# Minibinder design against a Desulfobacteraceae phospholipase D

The target is phospholipase D from a Desulfobacteraceae bacterium, possibly a single domain of it.

Target sequence: MEGILQILFGPEDRIMDYLMKEFFSAQGSIDIVVFLLGSKTIANTLVKAHQRGVAVRMIIDGKVARTRNSKHGFLVEKGIDVRTIRVTGGSMHSKFILIDSKKVIAGSTNLTNDANYRNHELMFVSEDPSIIERFSTKFEALLNGGNKQTPRSGERGR

Starting minibinder: MPDTLTKKDLKELREFAKSFKKDKPKAKLLLDLLKDPDILAAIASEAAKNGLSPIEVLKNIVKN

Predicted starting complex, target first:
């Protein structure tokens, strides 16, 4: 029996193109743990998935969420469940994406400007159900400890 | 459930990552990957499921 594990190396494996295809193809859910969402293109793609009925959930680092570079506010305004937590920095073990509860993509890549195409990045990809369960359990634990973000435009008639 | 690797397994995995000396970015990325306990657990689980050693698993996934 051969595993379904693979490793993608940026820039040669075009990791952002891979991620965009996965987001376009998602039918049920997209769960994201990331330090930074800085790409308008990726943010728009996630909003489109949400608008077509995909359950999009994002966990982002609370310090990074306060920077002007973060596009998470756009997701919140569109009704996407975004939560902030303290996510440990700099390593691949804190950054992962679950697609349809059937694929995990974990690695060093932040969801930043497309200009990061020159960065040497690595992403681990697995469709193994036991590995999916491990990452899904981690996601739910992080989500339950996170601070849910609310739209700035809500409840203006205070 | 064995979701960790022995010290011998970890040493073998690290030596394999270092063998990419002609591709230093790749070697560094692989060494960083091997610091992630969730990834190590994934390697261990894959090894157990397929009757492979952890090093065989890592070699297989790097070839893709």
């Amino acid at each position: 029996m051969e595993g379904i594990l693979q490793i993608l190396f940026g820039p040669e494996d075009r990791i952002m193109d891979y991620l965009m295809k996965e987001f376009f193809s998602a039918q049920g859910s997209i769960d994201i743990v990331v330090f930074l969402l800085g790409s308008k293109t990726i943010a728009n793609t996630l909003v489109k998935a949400h608008q077509r009925g995909v359950a999009v959930r994002m966990i982002i680092d609370g310090k990074v969420a306060r920077t002007r570079n973060s596009k998470h506010g756009f997701l919140v305004e569109k009704g996407i469940d975004v939560r902030t937590i303290r996510v440990t920095g700099g390593s691949m073990h804190s950054k992962f994406i679950l697609i349809d509860s059937k694929k995990v993509i974990a690695g060093s890549t932040n969801l930043t400007n497309d200009a990061n195409y020159r960065n040497h990045e690595l992403m681990f990809v697995s469709e193994d159900p036991s590995i999916i369960e491990r990452f899904s359990t981690k996601f739910e634990a992080l989500l339950n400890g996170g601070n849910k973000q609310t739209p700035r435009s809500g409840e203006r008639g205070r | 459930m064995p979701d960790t690797l022995t010290k011998k397994d970890l040493k073998e995995l690290r030596e394999f990552a270092k063998s990419f000396k002609k591709d230093k970015p790749k070697a560094k990325l692989l060494l960083d990957l091997l610091k992630d306990p969730d990834i190590l657990a994934a390697i261990a689980s894959e090894a157990a499921k397929n009757g492979l050693s952890p090093i065989e698993v890592l070699k297989n996934i790097v070839k893709n």

All structures here are predictions, and each outcome comes from comparing computed interfaces, with nothing measured.

## Binder helices 2 and 3

The first mutant, L29I/I39F, puts a branched side chain in the binder's helix 2 and an aromatic one in helix 3. Neither old residue has known partners, because the starting design cannot be placed reliably on the target. The mutant ranks lower. Its position is just as uncertain, so contacts offer no explanation, and the starting design remains the running best.

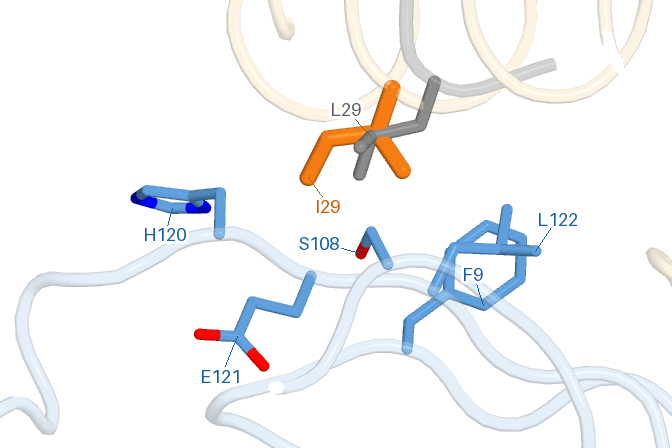
L29I near target F9, H120, E121 and L122, with the old side chain in gray, the new one in orange and the target's residues in blue. Dashes in these pictures mark polar contacts in a single prediction; the text counts only contacts that most of the models share.

D32P replaces a helix 2 aspartate, again with no dependable contacts to go by. The result is a predicted loss, and the binder still has no settled position. Proline lacks a backbone NH and tends to disrupt helices, which may be the cost.

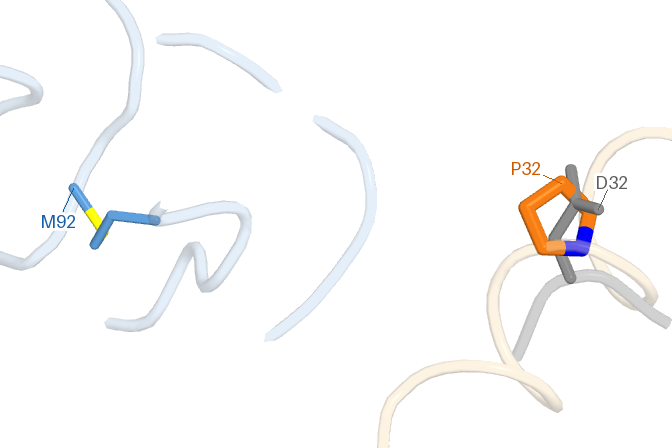
D32P, shown with target M92.

K49T shortens and neutralizes a helix 3 lysine whose partners are likewise unknown. This mutant underperforms in silico. With the docking still unresolved, the loss cannot be tied to a contact, though threonine is generally less suited to a helix than lysine.

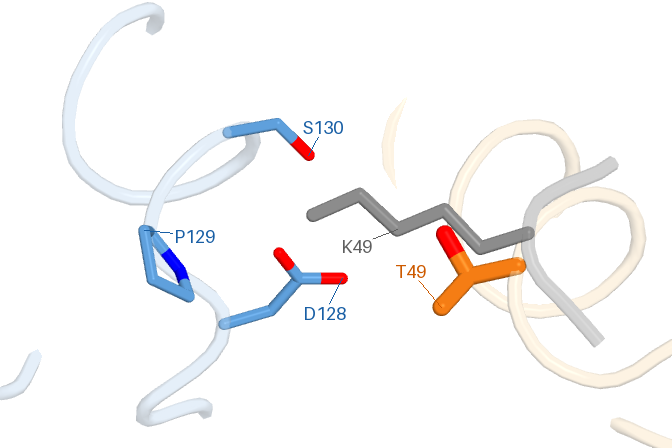
K49T beside target D128, P129 and S130.

E46Q turns a helix 3 glutamate, also without assignable contacts, into its neutral amide. The mutant is a better predicted binder and becomes the running best. The binder now has a defined position, with Q46 resting against target L5 and hydrogen bonding to the backbone of target E2 and G3. Glutamine can donate hydrogen bonds where glutamate only accepts them, and shedding a negative charge probably helps near the target's acidic E2 and D128.

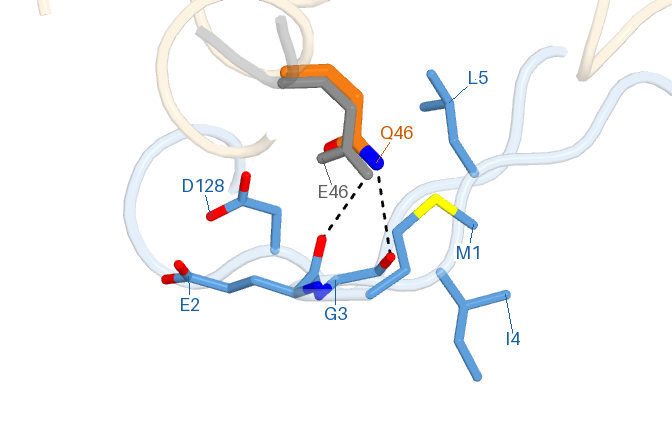
E46Q among target residues M1 to L5 and D128.

## Helix 3 opposite target F124

I39F is now made alone, on top of E46Q. The binder's I39 lies against F124, on one of the target's strands. The change brings a large predicted gain and is carried forward. F39 reaches target I7 as well as F124, and its neighbors shift: binder L33 meets I7, binder I43 meets L5, and binder A42 trades F124 for L5. The ring seems to span this hydrophobic patch and seat the helix better. The earlier loss with L29I/I39F may therefore reflect L29I or the absence of Q46.

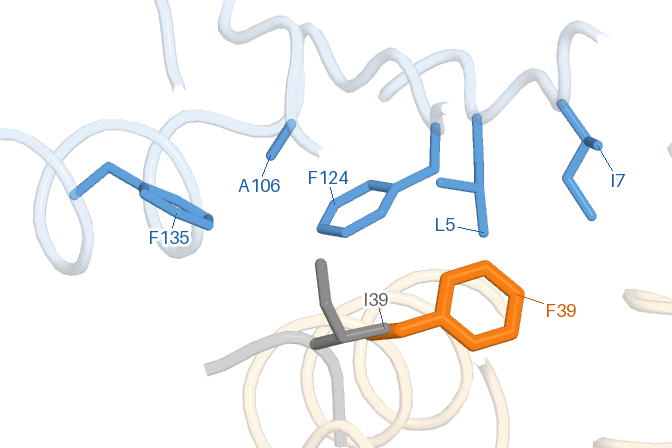
I39F facing target L5, I7, F124 and F135.

F39D/A42S makes two helix 3 positions polar. Binder F39 sits on target I7 and F124, while A42 fits against target L5 and I131. The mutant ranks far worse and can no longer be docked with any certainty. Burying a carboxylate and a hydroxyl among hydrocarbon side chains is probably costly, although their separate effects are unknown.

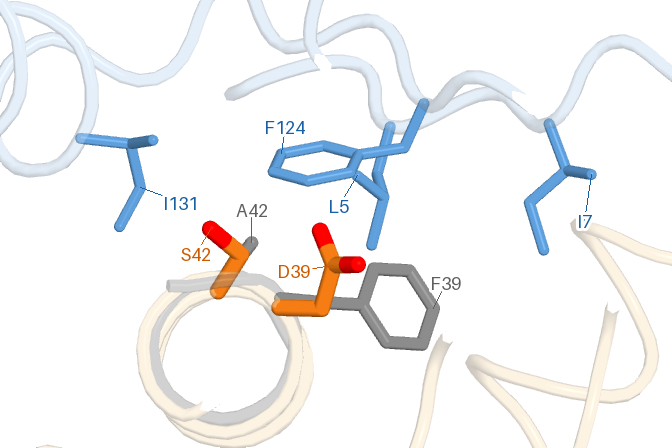
F39D/A42S laid onto the earlier design's pose, with target L5, I7, F124 and I131.

In D38L/F39W, the binder's aromatic residue on target I7 and F124 grows, and the aspartate next to it becomes hydrophobic. That aspartate, D38, forms salt bridges with R134 and K138 on a target helix and leans on F135. A large predicted loss follows, again without a reliable binding position. Leucine cannot pair with the positive charges, and tryptophan may be too big for the patch. Either could account for the result.

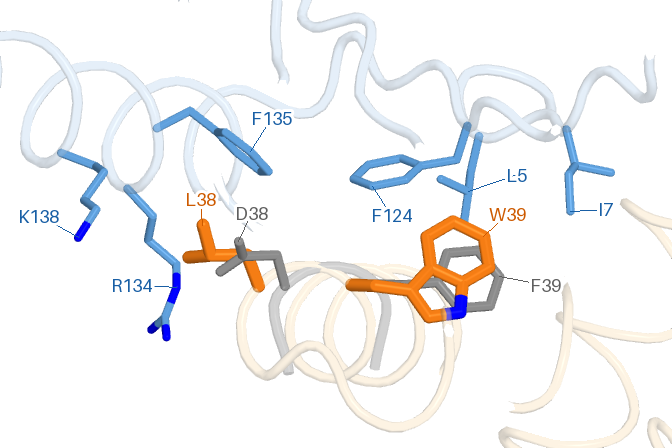
D38L/F39W with target I7, F124, R134, F135 and K138.

## Helix 4 and the middle of helix 3

N60K/I61A alters adjacent residues in binder helix 4. N60 has no lasting contact with the target, whereas I61 touches target L5 and I7. The pair outperforms the running best in silico, and both changes are kept. K60 also stays clear of the target, but A61 nestles against target L5, Q6 and I7 and makes a main-chain hydrogen bond to I7. Elsewhere, binder I43 eases away from L5, and binder D23 comes near the like-charged target E12. A smaller side chain at 61 plausibly lets the two backbones meet, though neither change is tested alone.

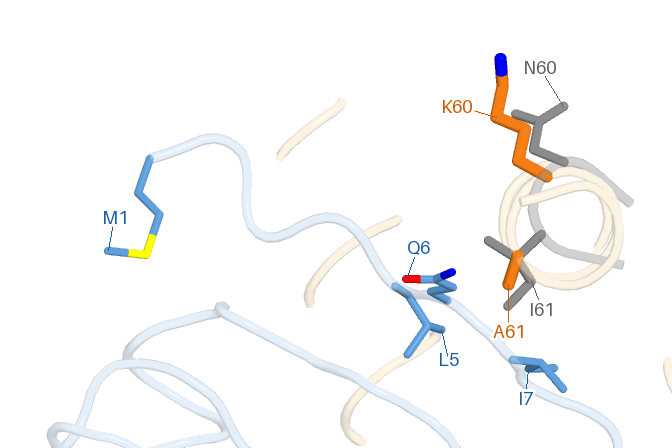
N60K/I61A next to target M1, L5, Q6 and I7.

I43V/S45V places two valines in helix 3. Binder I43 only grazes target L5, while S45 hydrogen bonds to target D128 and S130 and contacts I131. The ranking is essentially unchanged, so the running best stands. V43 is as marginal as I43, and V45 keeps the I131 contact without the hydrogen bonds. Those bonds may add little, or nonpolar contact may make up for them.

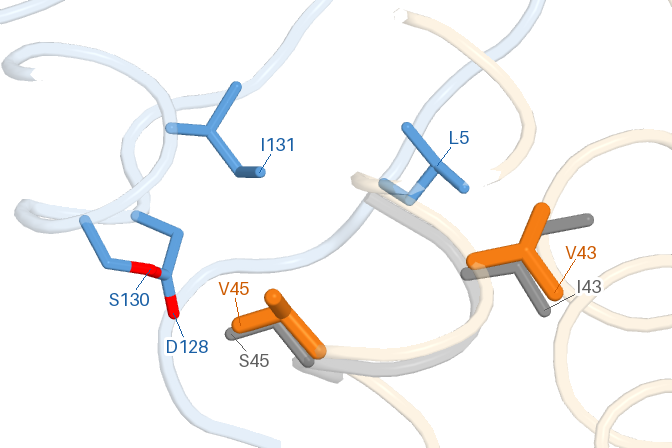
I43V/S45V with target L5, D128, S130 and I131.

L58F enlarges a helix 4 residue that just brushes target I7. There is no clear predicted gain or loss, and the change is not kept. F58 makes fuller contact with I7 and binder D23 moves away from target E12, but binder L30 loses touch with target L122. These shifts may roughly cancel.

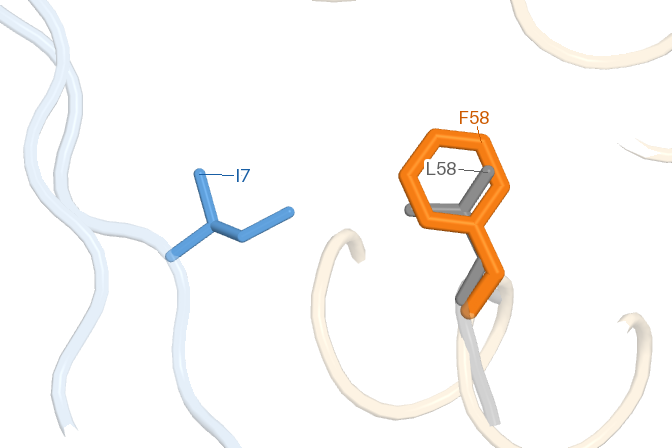
L58F beside target I7.

## Helix 3 and the neighboring helices

F39I restores the original isoleucine where the binder's phenylalanine now covers target L5, I7 and F124. The mutant is a much poorer predicted binder. I39 holds only F124, binder A42 slips from target L5 back to F124, and binder S45 loses its hydrogen bond to target S130. A new contact between binder V62 and target I7 does not make up the difference. This single change supports the idea that phenylalanine's reach matters, beyond simply being hydrophobic.

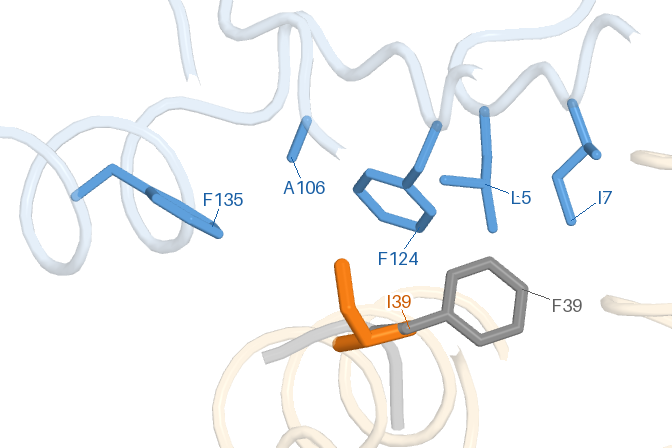
F39I opposite target L5, I7, F124 and F135.

P25L/A42M combines a change in helix 2, where binder P25 rests on target H120, with one in helix 3, where A42 is tucked against target L5 and I131. It ranks far lower. L25 still contacts H120, and M42 touches target F124, I131 and F135 but not L5. Along helix 3, binder D38 loses target F135, A41 loses R134, and S45 loses its bond to S130. The long methionine probably wedges the helix out of place, although removing the proline may contribute.

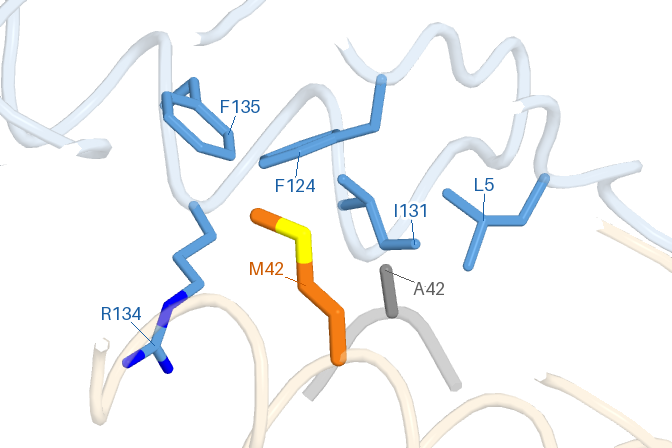
A42M among target L5, F124, I131, R134 and F135.

K18R swaps one basic residue for another in binder helix 1, where the lysine makes no consistent target contact. The mutant performs about the same in silico and is set aside. Arginine finds no steady partner either, as expected for a position away from the interface.

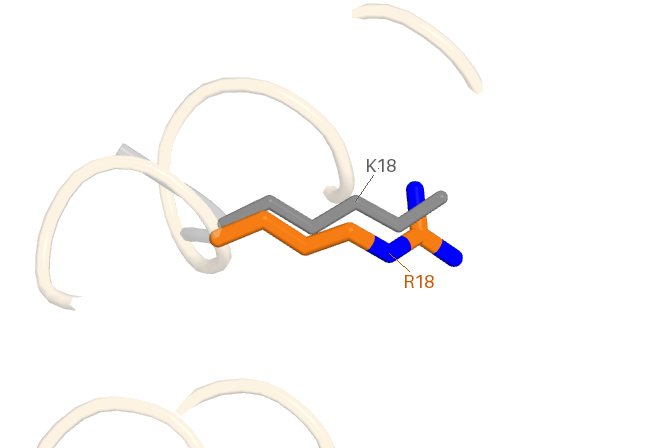
K18R, with no target residue close enough to be drawn.

A41I/I43F adds bulk at two helix 3 sites: A41, which lies against target R134, and I43, at the fringe of target L5. The outcome is a large predicted loss. I41 keeps the R134 contact and F43 presses on L5, but binder A42 no longer reaches L5. One or both larger side chains may prop the helix away from the surface, so a new contact need not mean a better fit.

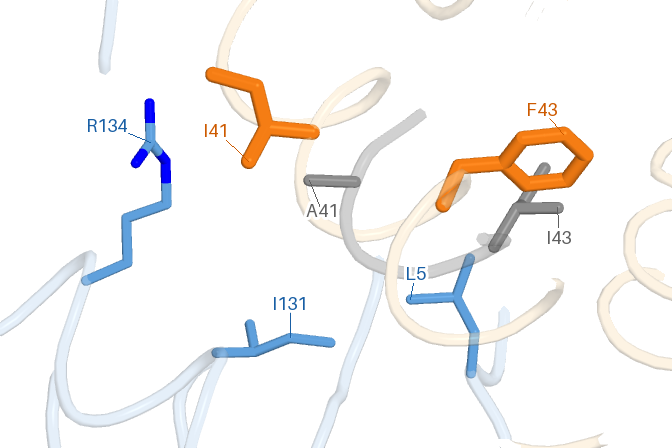
A41I/I43F with target L5, I131 and R134.

L29H/D38Q changes both sides of the hydrophobic patch. Binder L29 lies along target H120, E121 and L122, and D38 pairs with target R134 and K138 while touching F135. The mutant underperforms by a wide margin in silico. H29 keeps H120 and L122 and hydrogen bonds to the H120 backbone, but loses E121. Q38 keeps F135, with a neutral hydrogen bond to R134 in place of the salt bridges. Lost charge pairing would fit both this result and D38L/F39W, but each carries a second change, and a more polar residue at 29 could also hurt.

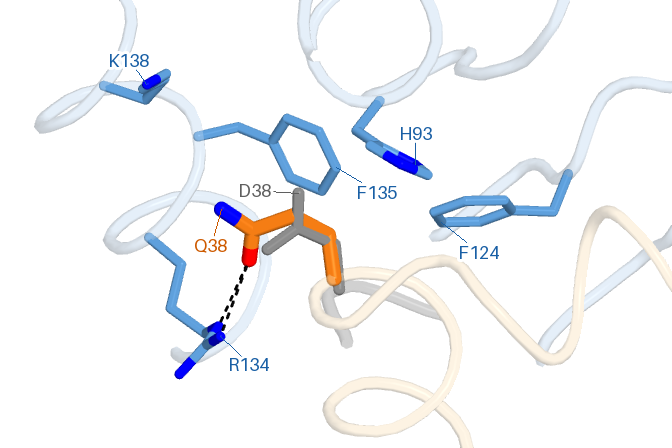
D38Q with target F124, R134, F135 and K138.

## The binder's C-terminal end and the interface rim

A61K puts a long, charged side chain where the binder's alanine meets target L5, Q6 and I7 and shares a backbone hydrogen bond with I7. It ranks far worse, and the model no longer settles on a binding position. Lysine probably cannot fit where the backbones come so close, and its charge is a poor match for L5 and I7.

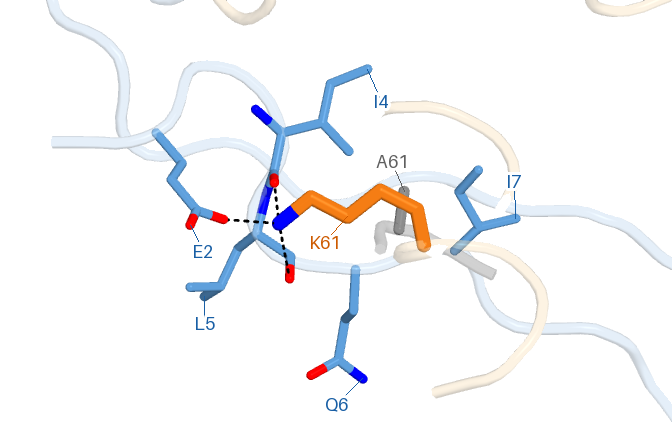
A61K against target E2, I4, L5, Q6 and I7.

P37E replaces a helix 3 proline that makes only glancing contact with target R134. The mutant ranks about level with the running best, which is retained. E37 is just as peripheral and forms no salt bridge, suggesting that an opposite charge nearby does little unless it is positioned to pair.

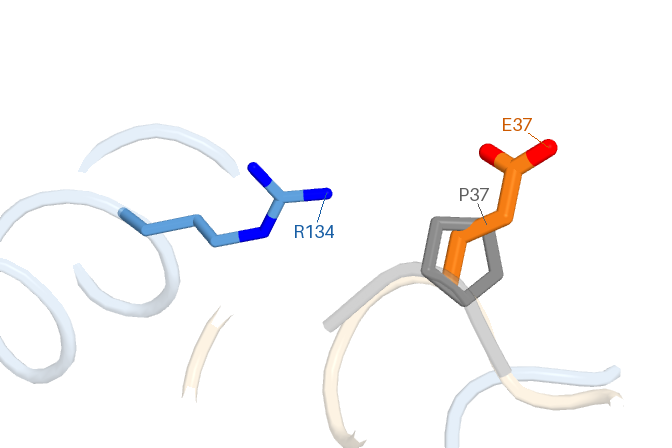
P37E near target R134.

N64Q lengthens the binder's C-terminal residue, which lightly touches target Q6 and I7. Predicted binding is much the same, and the change is not adopted. Q64 lies more fully against Q6, but a contact at a presumably mobile chain end seems to be worth little.

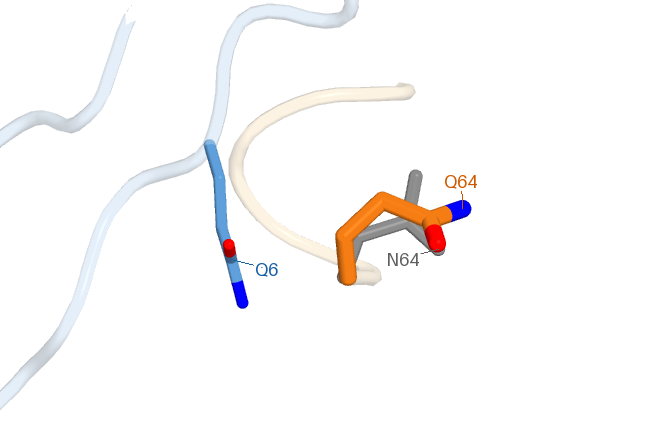
N64Q beside target Q6.

L29F/Q46E puts a ring in helix 2 and returns a negative charge to helix 3. Binder L29 contacts target H120, E121 and L122, while Q46 lies against target I4 and L5 and, in this background, hydrogen bonds to the L5 backbone. The mutant is a poorer predicted binder. F29 keeps H120 and L122 but not E121, and E46 keeps only I4. Losing the amide's backbone bond is a likely cause, consistent with the earlier gain from E46Q, though L29F may share in the loss.

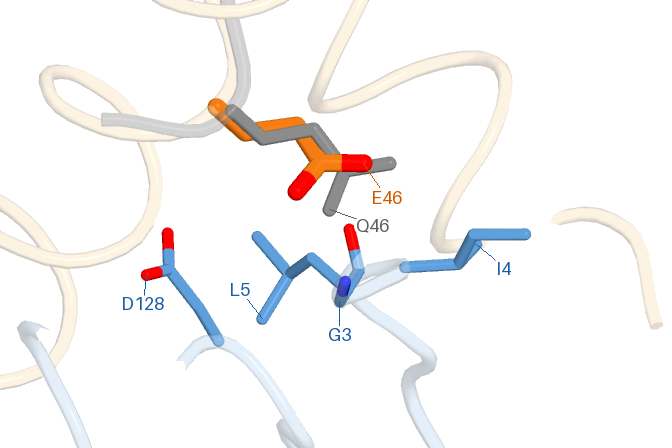
Q46E with target G3, I4, L5 and D128.

## The interface as a whole

The best design overall is I39F/E46Q/N60K/I61A. It ranks far higher than the starting design, and its interface is predicted with confidence.

Final sequence: MPDTLTKKDLKELREFAKSFKKDKPKAKLLLDLLKDPDFLAAIASQAAKNGLSPIEVLKKAVKN

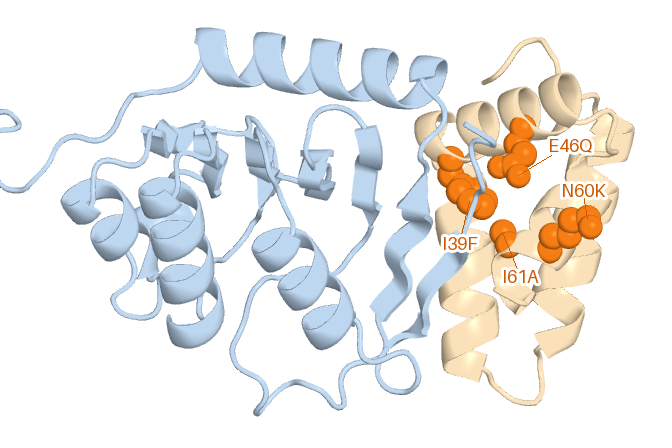
The final complex, with the target in pale blue, the binder in pale orange and the side chains that differ from the start as orange spheres.

The predictions favor a binder that closely covers the target's hydrophobic L5, I7, L122 and F124. Phenylalanine at binder position 39 is the clearest preference: isoleucine is far poorer, as are the double mutants containing aspartate or tryptophan. Binder L29, L30 and L33 extend the nonpolar surface toward target F9 and L122. Both alternatives tried at 29 in the docked binder, like isoleucine at the start, come in mutants that rank lower, though none is tested alone.

Where the binder approaches most closely, the predictions favor small side chains. Alanine at 61 accompanies a backbone hydrogen bond to target I7, and alanines at 41 and 42 appear to let helix 3 lie flat against the target.

Around this core, the favored polar residues are a neutral glutamine at binder position 46, bonding to the target's N-terminal backbone, and probably an aspartate at 38, paired with target R134 and K138. Binder K26 and K49 add modelled salt bridges to target E12 and D128. Conservative or peripheral changes at binder positions 18, 37, 58 and 64, and valines at 43 and 45 together, make little predicted difference. The things to avoid are charge on the hydrophobic patch, extra bulk at the closely fitted positions, a negative charge at 46 and, probably, losing the one at 38.